The target was a SpoIIAA-like protein from Bacteroidota.

Target sequence: MQRIFENSTLILDYDEEQSLIIQRWFGELTEEVYKKNMNILVEWVMKLPPVHFNIVYPNLMFTITPDLQEWTVENVFFPTKHKGLQKAAFIVPQEVFDQLIVEFLSIEQTMEENQNLFETKYFTSEKEAYLWFSEV

Starting minibinder sequence: FSEAEKELAKNLLQNAFAFAPQAPKGVTIVSAGDEDATVEEGPDSVTATLTFLYRPDDAEDPDDIKKGRMRLRLRRRPQ

Here is the predicted structure of the unmutated complex.
């Protein structure tokens, strides 16, 4: 595993053998910091061999607005559309799971036409994510 | 459900959309939409819904724009 980027709000690690990026978001985010960090992430995704798996430690206190979601479509989804993400695992604090069950319900029926375009799950540990990645 | 729990549902769903490093396979997302994610509260759950517009990459008609939805539900654990 190789550390490919680190600043005060984001750490990126890359594991070529597992086709994995680990994103660790932390600290105080602003819209400008989010955009800067995502541009860096996209540059790495475009340079690296295909990355099939992601582990994400999100910043759950940062609110993503509709304008920022549109920015993400134009600046993240569009440039990376052929790089082939298969599974994204979000690691969230155990407090979320102590009282609540989190279910990712559905993506539009048309996107279900023989393709799972996003497979996303929430866990409290990386170990659970690695087990899930090995399932086919 | 508290306002914090409703906001958590929205944030978890929006994080799944915004922190993925790559676009979905086989489609081009053309818009995240102008609408905020919505939250619907039921007796035992809250459901967040986010919509987006996309075009299948193999569409013969360039105006073949489809609506996608992502949904996330929080439920309380049973006793």
């Amino acid at each position: 595993m190789q550390r490919i980027f680190e600043n005060s709000t984001l750490i990126l690690d890359y594991d070529e053998e597992q086709s994995l990026i680990i994103q660790r978001w932390f600290g105080e985010l602003t819209e400008e910091v989010y955009k800067k960090n995502m541009n860096i992430l996209v540059e790495w995704v475009m340079k690296l061999p295909p990355v099939h798996f992601n582990i994400v430690y999100p910043n759950l206190m940062f609110t993503i607005t509709p304008d920022l979601q549109e920015w993400t479509v134009e600046n993240v989804f569009f440039p990376t559309k052929h790089k082939g993400l298969q599974k994204a695992a979000f690691i969230v604090p155990q407090e979320v799971f102590d009282q609540l069950i989190v279910e990712f319900l559905s993506i539009e029926q048309t996107m279900e036409e023989n393709q799972n375009l996003f497979e996303t799950k929430y866990f409290t540990s990386e170990k659970e994510a690695y087990l899930w990645f090995s399932e086919v | 459900f508290s306002e914090a729990e409703k906001e958590l549902a929205k944030n978890l769903l929006q994080n799944a959309f915004a922190f993925a490093p790559q676009a979905p396979k086989g489609v081009t997302i053309v818009s995240a939409g102008d609408e905020d994610a919505t939250v619907e509260e039921g007796p035992d759950s809250v459901t967040a819904t986010l919509t987006f517009l996309y075009r299948p990459d193999d569409a013969e008609d360039p105006d073949d724009i489809k609506k996608g939805r992502m949904r996330l539900r929080l439920r309380r654990r049973p006793q």

All structures and binding effects below were computed, not measured.

## Round 1: p.Lys67Arg

Binder Lys67, in strand 4, grazed target Glu108. Should the binder carry p.Lys67Arg, its affinity was predicted to hold roughly steady. Arginine also reached target Gln109 and Thr110, but perhaps too lightly to matter. The starting design remained the current lead.

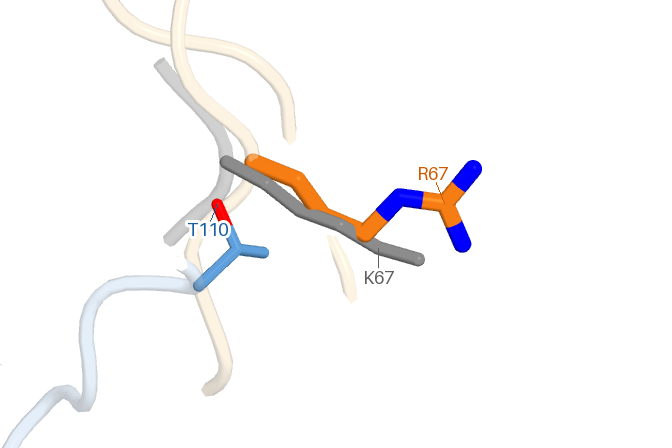
Binder p.Lys67Arg near target Thr110, with the old side chain gray, the new one orange and the target blue. Dashes in these pictures mark polar contacts in a single prediction; the description keeps to bonds found in a majority of the models.

## Round 2: p.Gly26Arg and p.Leu74Arg

The binder's loop residue Gly26 had no consistent target partner, while its Leu74, in strand 4, rested against target Val102. According to the model, two arginines here likely diminished binding. The variant could not be placed reliably, leaving each change's role unclear.

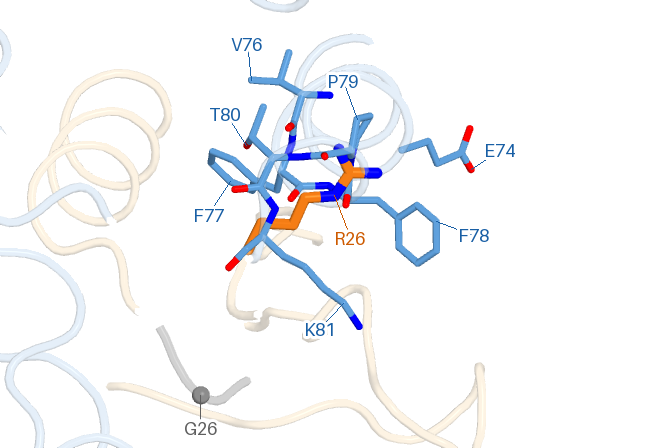
Binder p.Gly26Arg, overlaid on the earlier pose, near target Phe77, Phe78 and Lys81.

## Round 3: p.Leu74Arg

Binder Leu74, against target Val102, was next replaced alone. Following p.Leu74Arg, the binder was predicted to bind more weakly. No dependable pose emerged, but a charged group plausibly suited this nonpolar contact poorly.

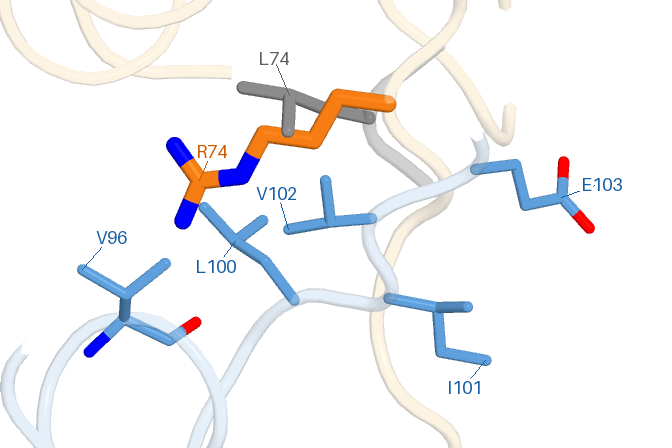
Binder p.Leu74Arg, overlaid on the earlier pose, near target Ile101 and Val102.

## Round 4: p.Leu12Phe and p.Ala18Phe

In the binder's helix, Leu12 touched target Leu60, Val102 and Tyr122, and Ala18 touched target Ile64. Their backbones hydrogen-bonded to target Tyr122 and Tyr34, respectively. Scoring the two phenylalanines suggested poorer binding. The pose was uncertain, though either ring may have been too bulky.

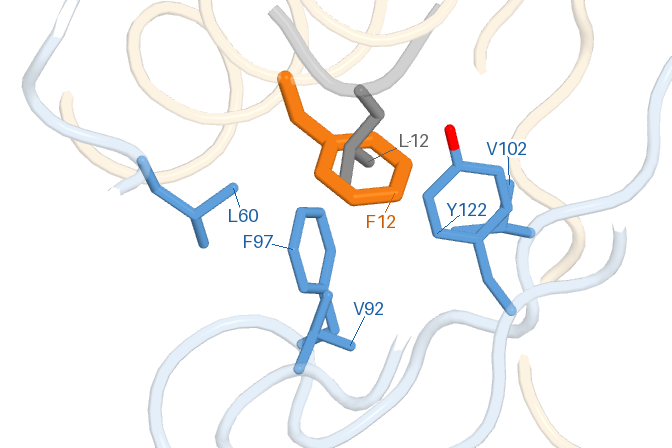
Binder p.Leu12Phe with target Leu60, Val102 and Tyr122.

## Round 5: p.Lys66Arg

Binder Lys66, in strand 4, brushed target Thr110. With p.Lys66Arg in place, affinity was expected to rise, and this variant became the current lead. Arginine kept the charge and the same faint contact, so the contacts did not explain the gain.

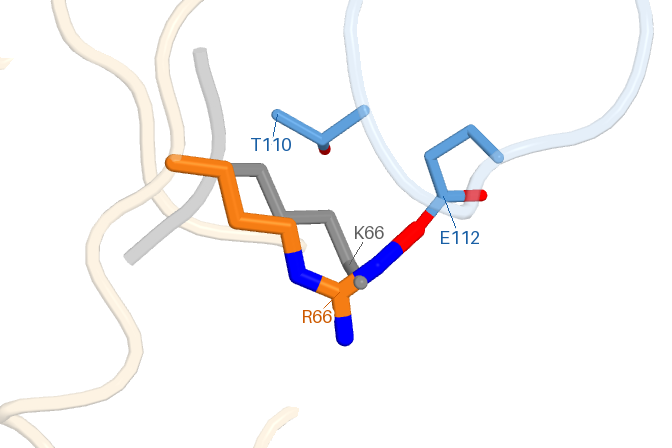
Binder p.Lys66Arg beside target Thr110 and Glu112.

## Round 6: p.Pro21Ala

Binder Pro21, in the loop after the helix, lay against target Leu41, Val76 and Thr80. The model indicated that p.Pro21Ala likely had little effect on binding, and it was not kept. Alanine only skimmed those residues and target Phe77, suggesting that the proline ring was dispensable.

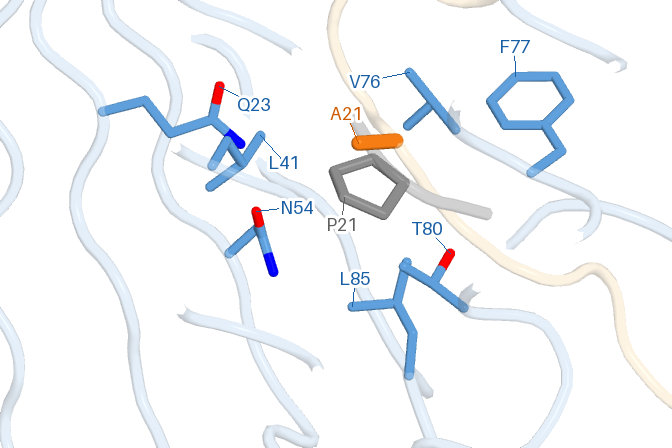
Binder p.Pro21Ala with target Leu41, Val76 and Thr80.

## Round 7: p.Ala32Leu

Binder Ala32, in strand 1, contacted target Gln69 and hydrogen-bonded through its backbone to target Glu70. After p.Ala32Leu, modelled binding was weaker than the current lead's. The complex was poorly defined; a larger side chain may have prevented the backbone's close approach.

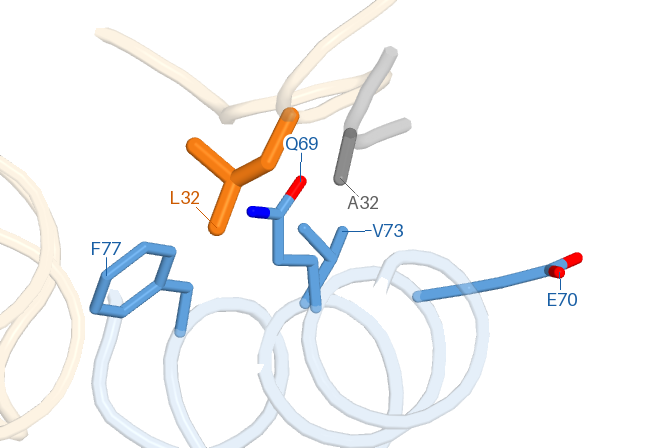
Binder p.Ala32Leu near target Gln69 and Glu70.

## Round 8: p.Arg75Tyr

Binder Arg75, in strand 4, met target Ile101 through packing and a backbone hydrogen bond, and formed a salt bridge with target Glu103. Evaluating p.Arg75Tyr pointed to poorer predicted binding. No reliable pose was found, but neutral tyrosine could not preserve the salt bridge, a possible cause.

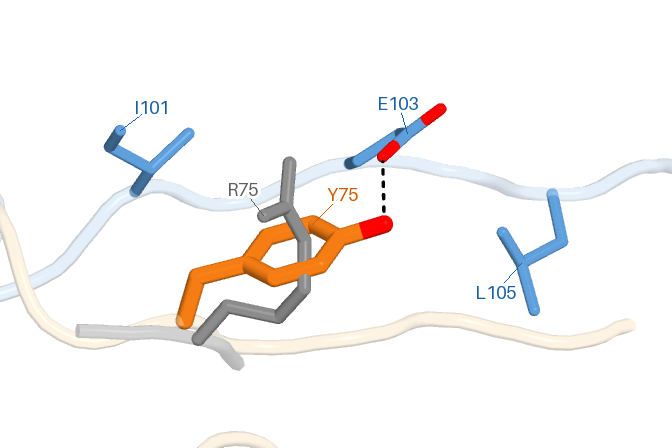
Binder p.Arg75Tyr with target Ile101, Glu103 and Leu105.

## Round 9: p.Ile29Leu and p.Leu74Ile

Binder Ile29, in strand 1, sat against target Val73 and Phe77, and binder Leu74 against target Val102. Should the binder carry both changes, its affinity was predicted to fall sharply. Its placement became uncertain. Both swaps preserved size and hydrophobicity, so branching probably mattered at one or both sites.

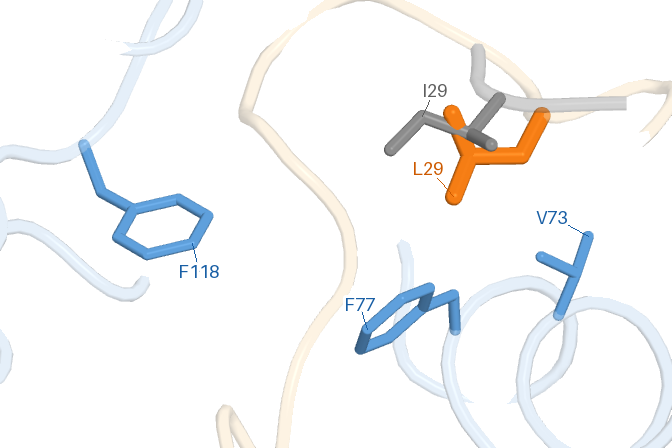
Binder p.Ile29Leu with target Val73, Phe77 and Phe118.

## Round 10: p.Leu12Ile and p.Leu74His

Both binder leucines touched target Val102, and Leu12 also met target Leu60 and Tyr122. By the model's account, the pair of changes likely diminished binding greatly. No trustworthy pose resulted. Altered branching in the helix, added polarity in the strand, or both could have been responsible.

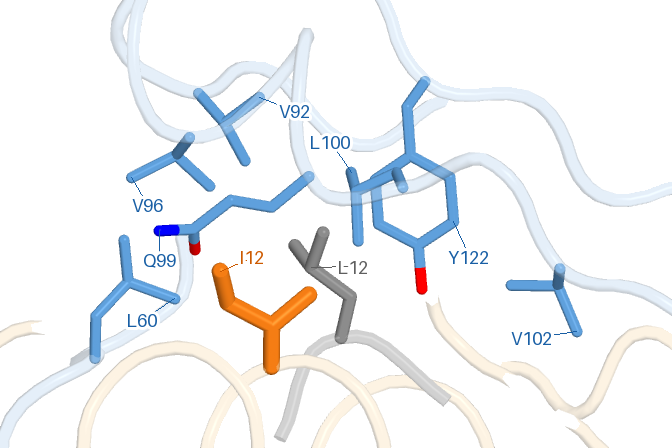
Binder p.Leu12Ile near target Leu60, Val102 and Tyr122.

## Round 11: p.Asn11Lys and p.Pro21Met

Binder Asn11, in the helix, grazed target Leu60, while binder Pro21 contacted target Leu41, Val76 and Thr80. Following both changes, the binder was predicted to bind far more strongly and became the current lead.

Lysine hydrogen-bonded to the backbone of target Leu60 and Met61, and methionine nestled against target Leu41, Val45 and Val76. The binder's helix also gained contacts with target Gln69, Phe97 and Leu100 and lost some with target Pro58 and Ile64. Longer side chains may have reached backbone carbonyls and the hydrophobic patch more easily, but neither change was tested alone.

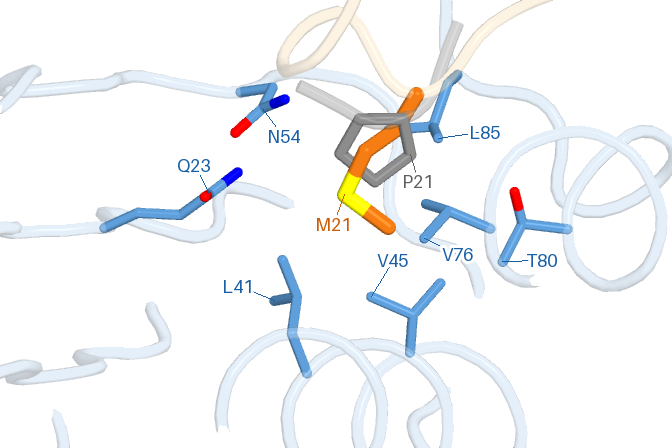
Binder p.Pro21Met with target Leu41, Val45 and Val76.

## Round 12: p.Leu8Val

Binder Leu8, in the helix, leaned on target Val96. Scoring p.Leu8Val suggested poorer binding. Valine made no stable target contact, and other helix contacts rearranged. The shorter side chain probably fell short of its nonpolar partner.

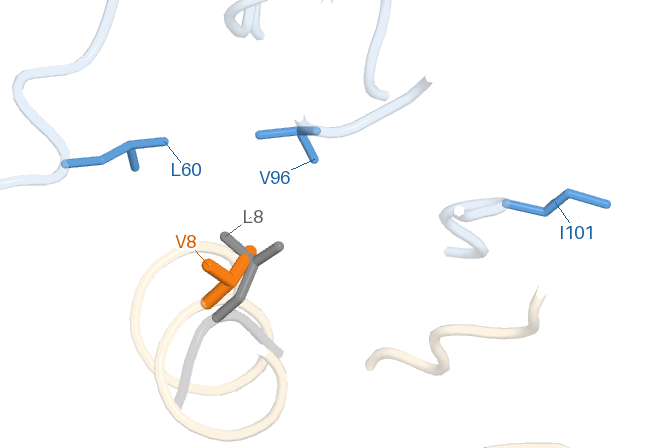
Binder p.Leu8Val near target Leu60, Val96 and Ile101.

## Round 13: p.Lys11Asn and p.Asn15Gln

In the binder's helix, Lys11 bonded to the backbone of target Leu60 and Met61, and Asn15 touched target Leu60. With both changes in place, affinity was expected to fall. Asparagine traded the bond to target Met61 for one to target Thr63, and glutamine bonded to the backbone of target Asn59 and Phe62. Packing lost elsewhere, at target Ile64, Phe97 and Leu100, may have outweighed the new hydrogen bonds.

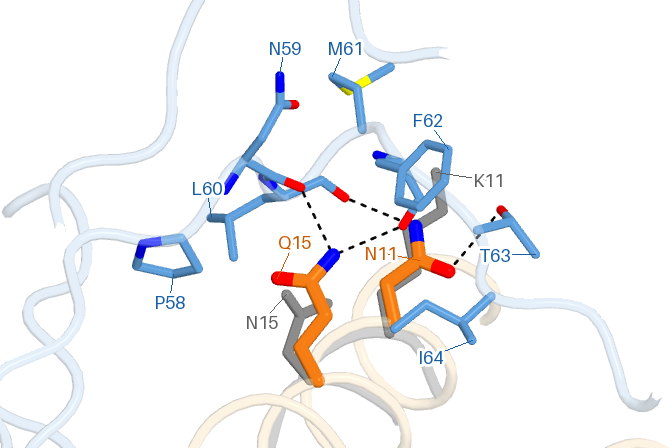
Binder p.Lys11Asn and p.Asn15Gln along target Pro58 to Ile64.

## Round 14: p.Lys67Arg

In the current lead, binder Lys67 lacked a consistent target contact. According to the model, p.Lys67Arg likely left binding about the same, and it was not retained. Arginine skimmed target Gln109 and Thr110, again suggesting a peripheral site. New contacts from binder Pro24 and Arg77 brought no evident benefit.

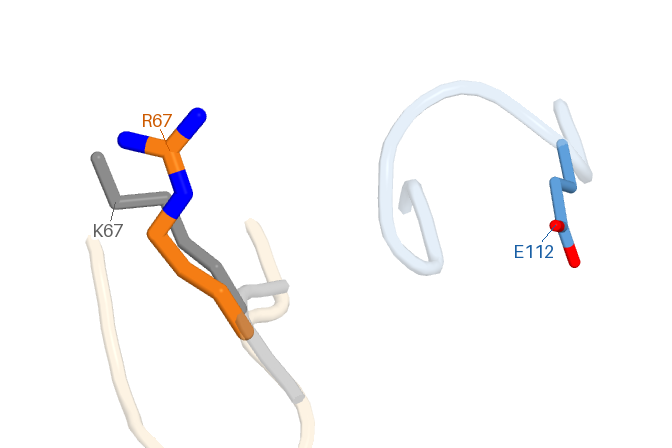
Binder p.Lys67Arg near target Glu112.

## Round 15: p.Leu72Lys and p.Leu74Glu

In binder strand 4, Leu72 rested on target Tyr122, and Leu74 now only brushed target Ile101. After both changes, computed binding was far weaker. The variant had no well-defined pose. Charges at these nonpolar positions may have disrupted the interface or the binder's own fold.

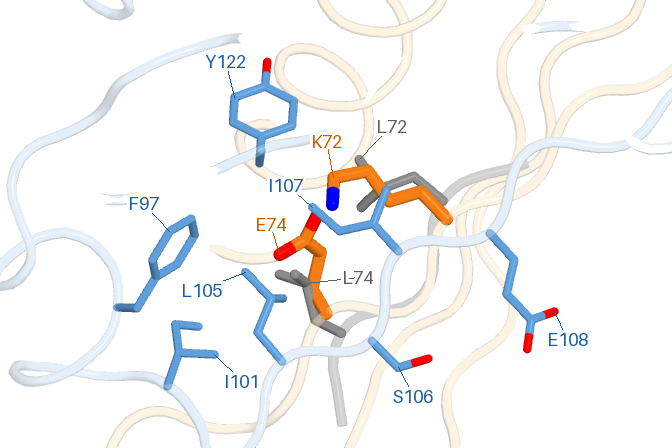
Binder p.Leu72Lys and p.Leu74Glu, overlaid on the earlier pose, near target Ile101 and Tyr122.

## Round 16: p.Ala4Ile

Binder Ala4, early in the helix, had no regular target partner. Evaluating p.Ala4Ile suggested poorer predicted binding. Isoleucine found no partner either. Elsewhere, contacts formed with target Phe104 and Thr120 and were lost with target Phe97 and Leu100, so the effect was probably indirect.

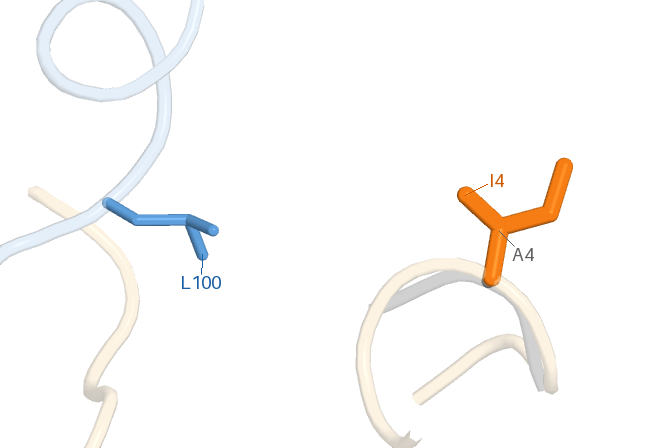
Binder p.Ala4Ile near target Leu100.

## Round 17: p.Leu13Val

Binder Leu13, in the helix, made no persistent target contact. Should the binder carry p.Leu13Val, its affinity was predicted to rise, making this variant the current lead. Valine also stayed off the target, while binder Lys11 gained contact with target Thr63 and binder Met21 lost target Val45. These small shifts did not clearly explain the improvement.

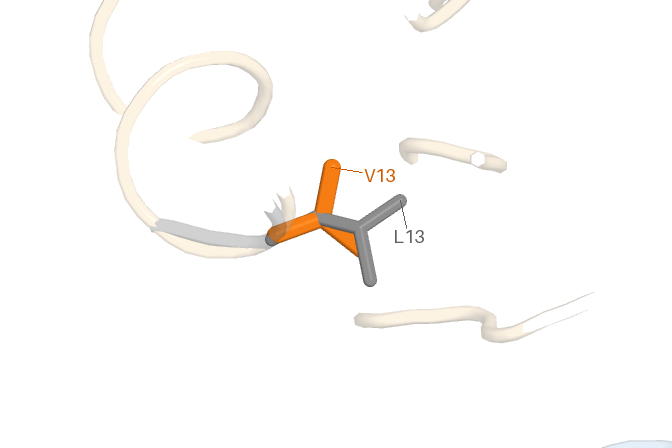
Binder p.Leu13Val, with no target residue close enough to draw.

## Round 18: p.Leu50Ile

Binder Leu50, in strand 3, lightly touched target Gln69. The model indicated that p.Leu50Ile likely made little difference to binding, and the current lead stood. Isoleucine packed more fully against that glutamine, but nonpolar contact with a polar residue apparently added little.

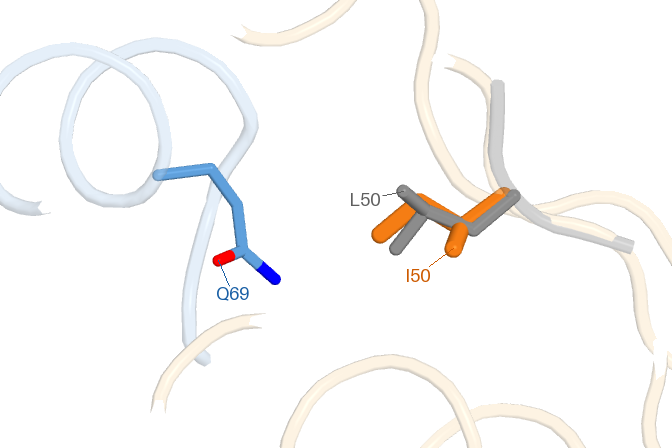
Binder p.Leu50Ile beside target Gln69.

## Round 19: p.Leu8Ile and p.Leu74Phe

Binder Leu8 lay against target Val96, whereas binder Leu74 no longer had a stable target contact. Following both changes, the binder was predicted to bind more weakly. Phenylalanine reached target Val102, but isoleucine only grazed target Val96, and binder Lys11 lost target Thr63. Looser packing at binder position 8 would fit round 12, although the two changes were not separated.

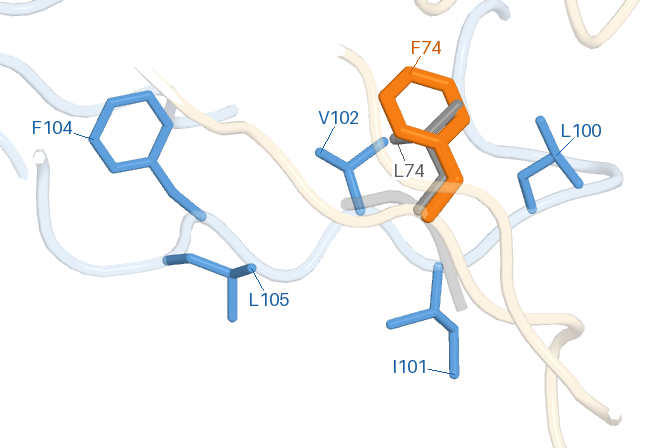
Binder p.Leu74Phe with target Ile101, Val102 and Phe104.

## Final design and the target's preferences

The best design came from round 17 and carried p.Asn11Lys, p.Leu13Val, p.Pro21Met and p.Lys66Arg. Its predicted binding was far better than the starting design's, and its interface was modelled with confidence.

Final sequence: FSEAEKELAKKLVQNAFAFAMQAPKGVTIVSAGDEDATVEEGPDSVTATLTFLYRPDDAEDPDDIRKGRMRLRLRRRPQ

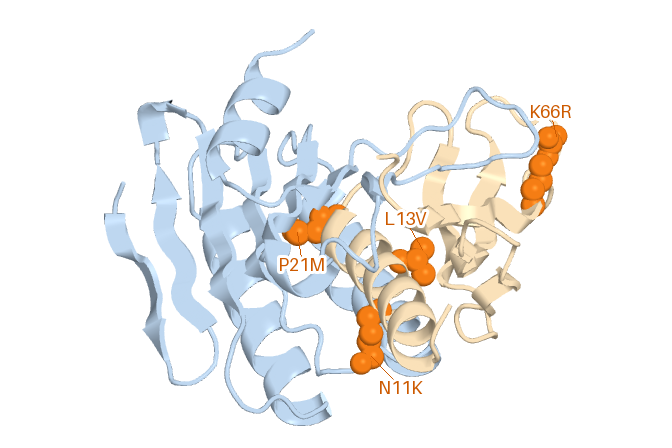
The final complex, with the target pale blue, the binder pale orange and side chains that differ from the start as orange spheres.

The predictions favored a largely hydrophobic interface built around the binder's helix. Binder Leu8 covered target Val96, and binder Leu12 met target Leu60, Phe97 and Tyr122, the last shared with binder Leu72. Binder Phe17 and Ile29 engaged target Val73, Phe77 and Phe118, while binder Phe19 lay among target Trp25, Met38, Val56 and Phe90. Neither binder phenylalanine was varied, so their importance was inferred from contacts alone.

The largest predicted gain paired a long hydrogen-bond donor at binder position 11, facing the target backbone at Leu60, with a flexible nonpolar side chain at position 21, facing target Leu41 and Val76. Binder Val13 and Arg66 were also favored, for unclear reasons, while the conservative swaps at positions 50 and 67 were about neutral.

On the binder, the predictions argued against shortening Leu8, enlarging Ala4 or Ala32, charging Leu74 or replacing Arg75 with tyrosine, even though not all of these held steady target contacts in the final model. They also favored keeping Leu12, Asn15, Ala18, Ile29 and Leu72, although that evidence came only from paired changes.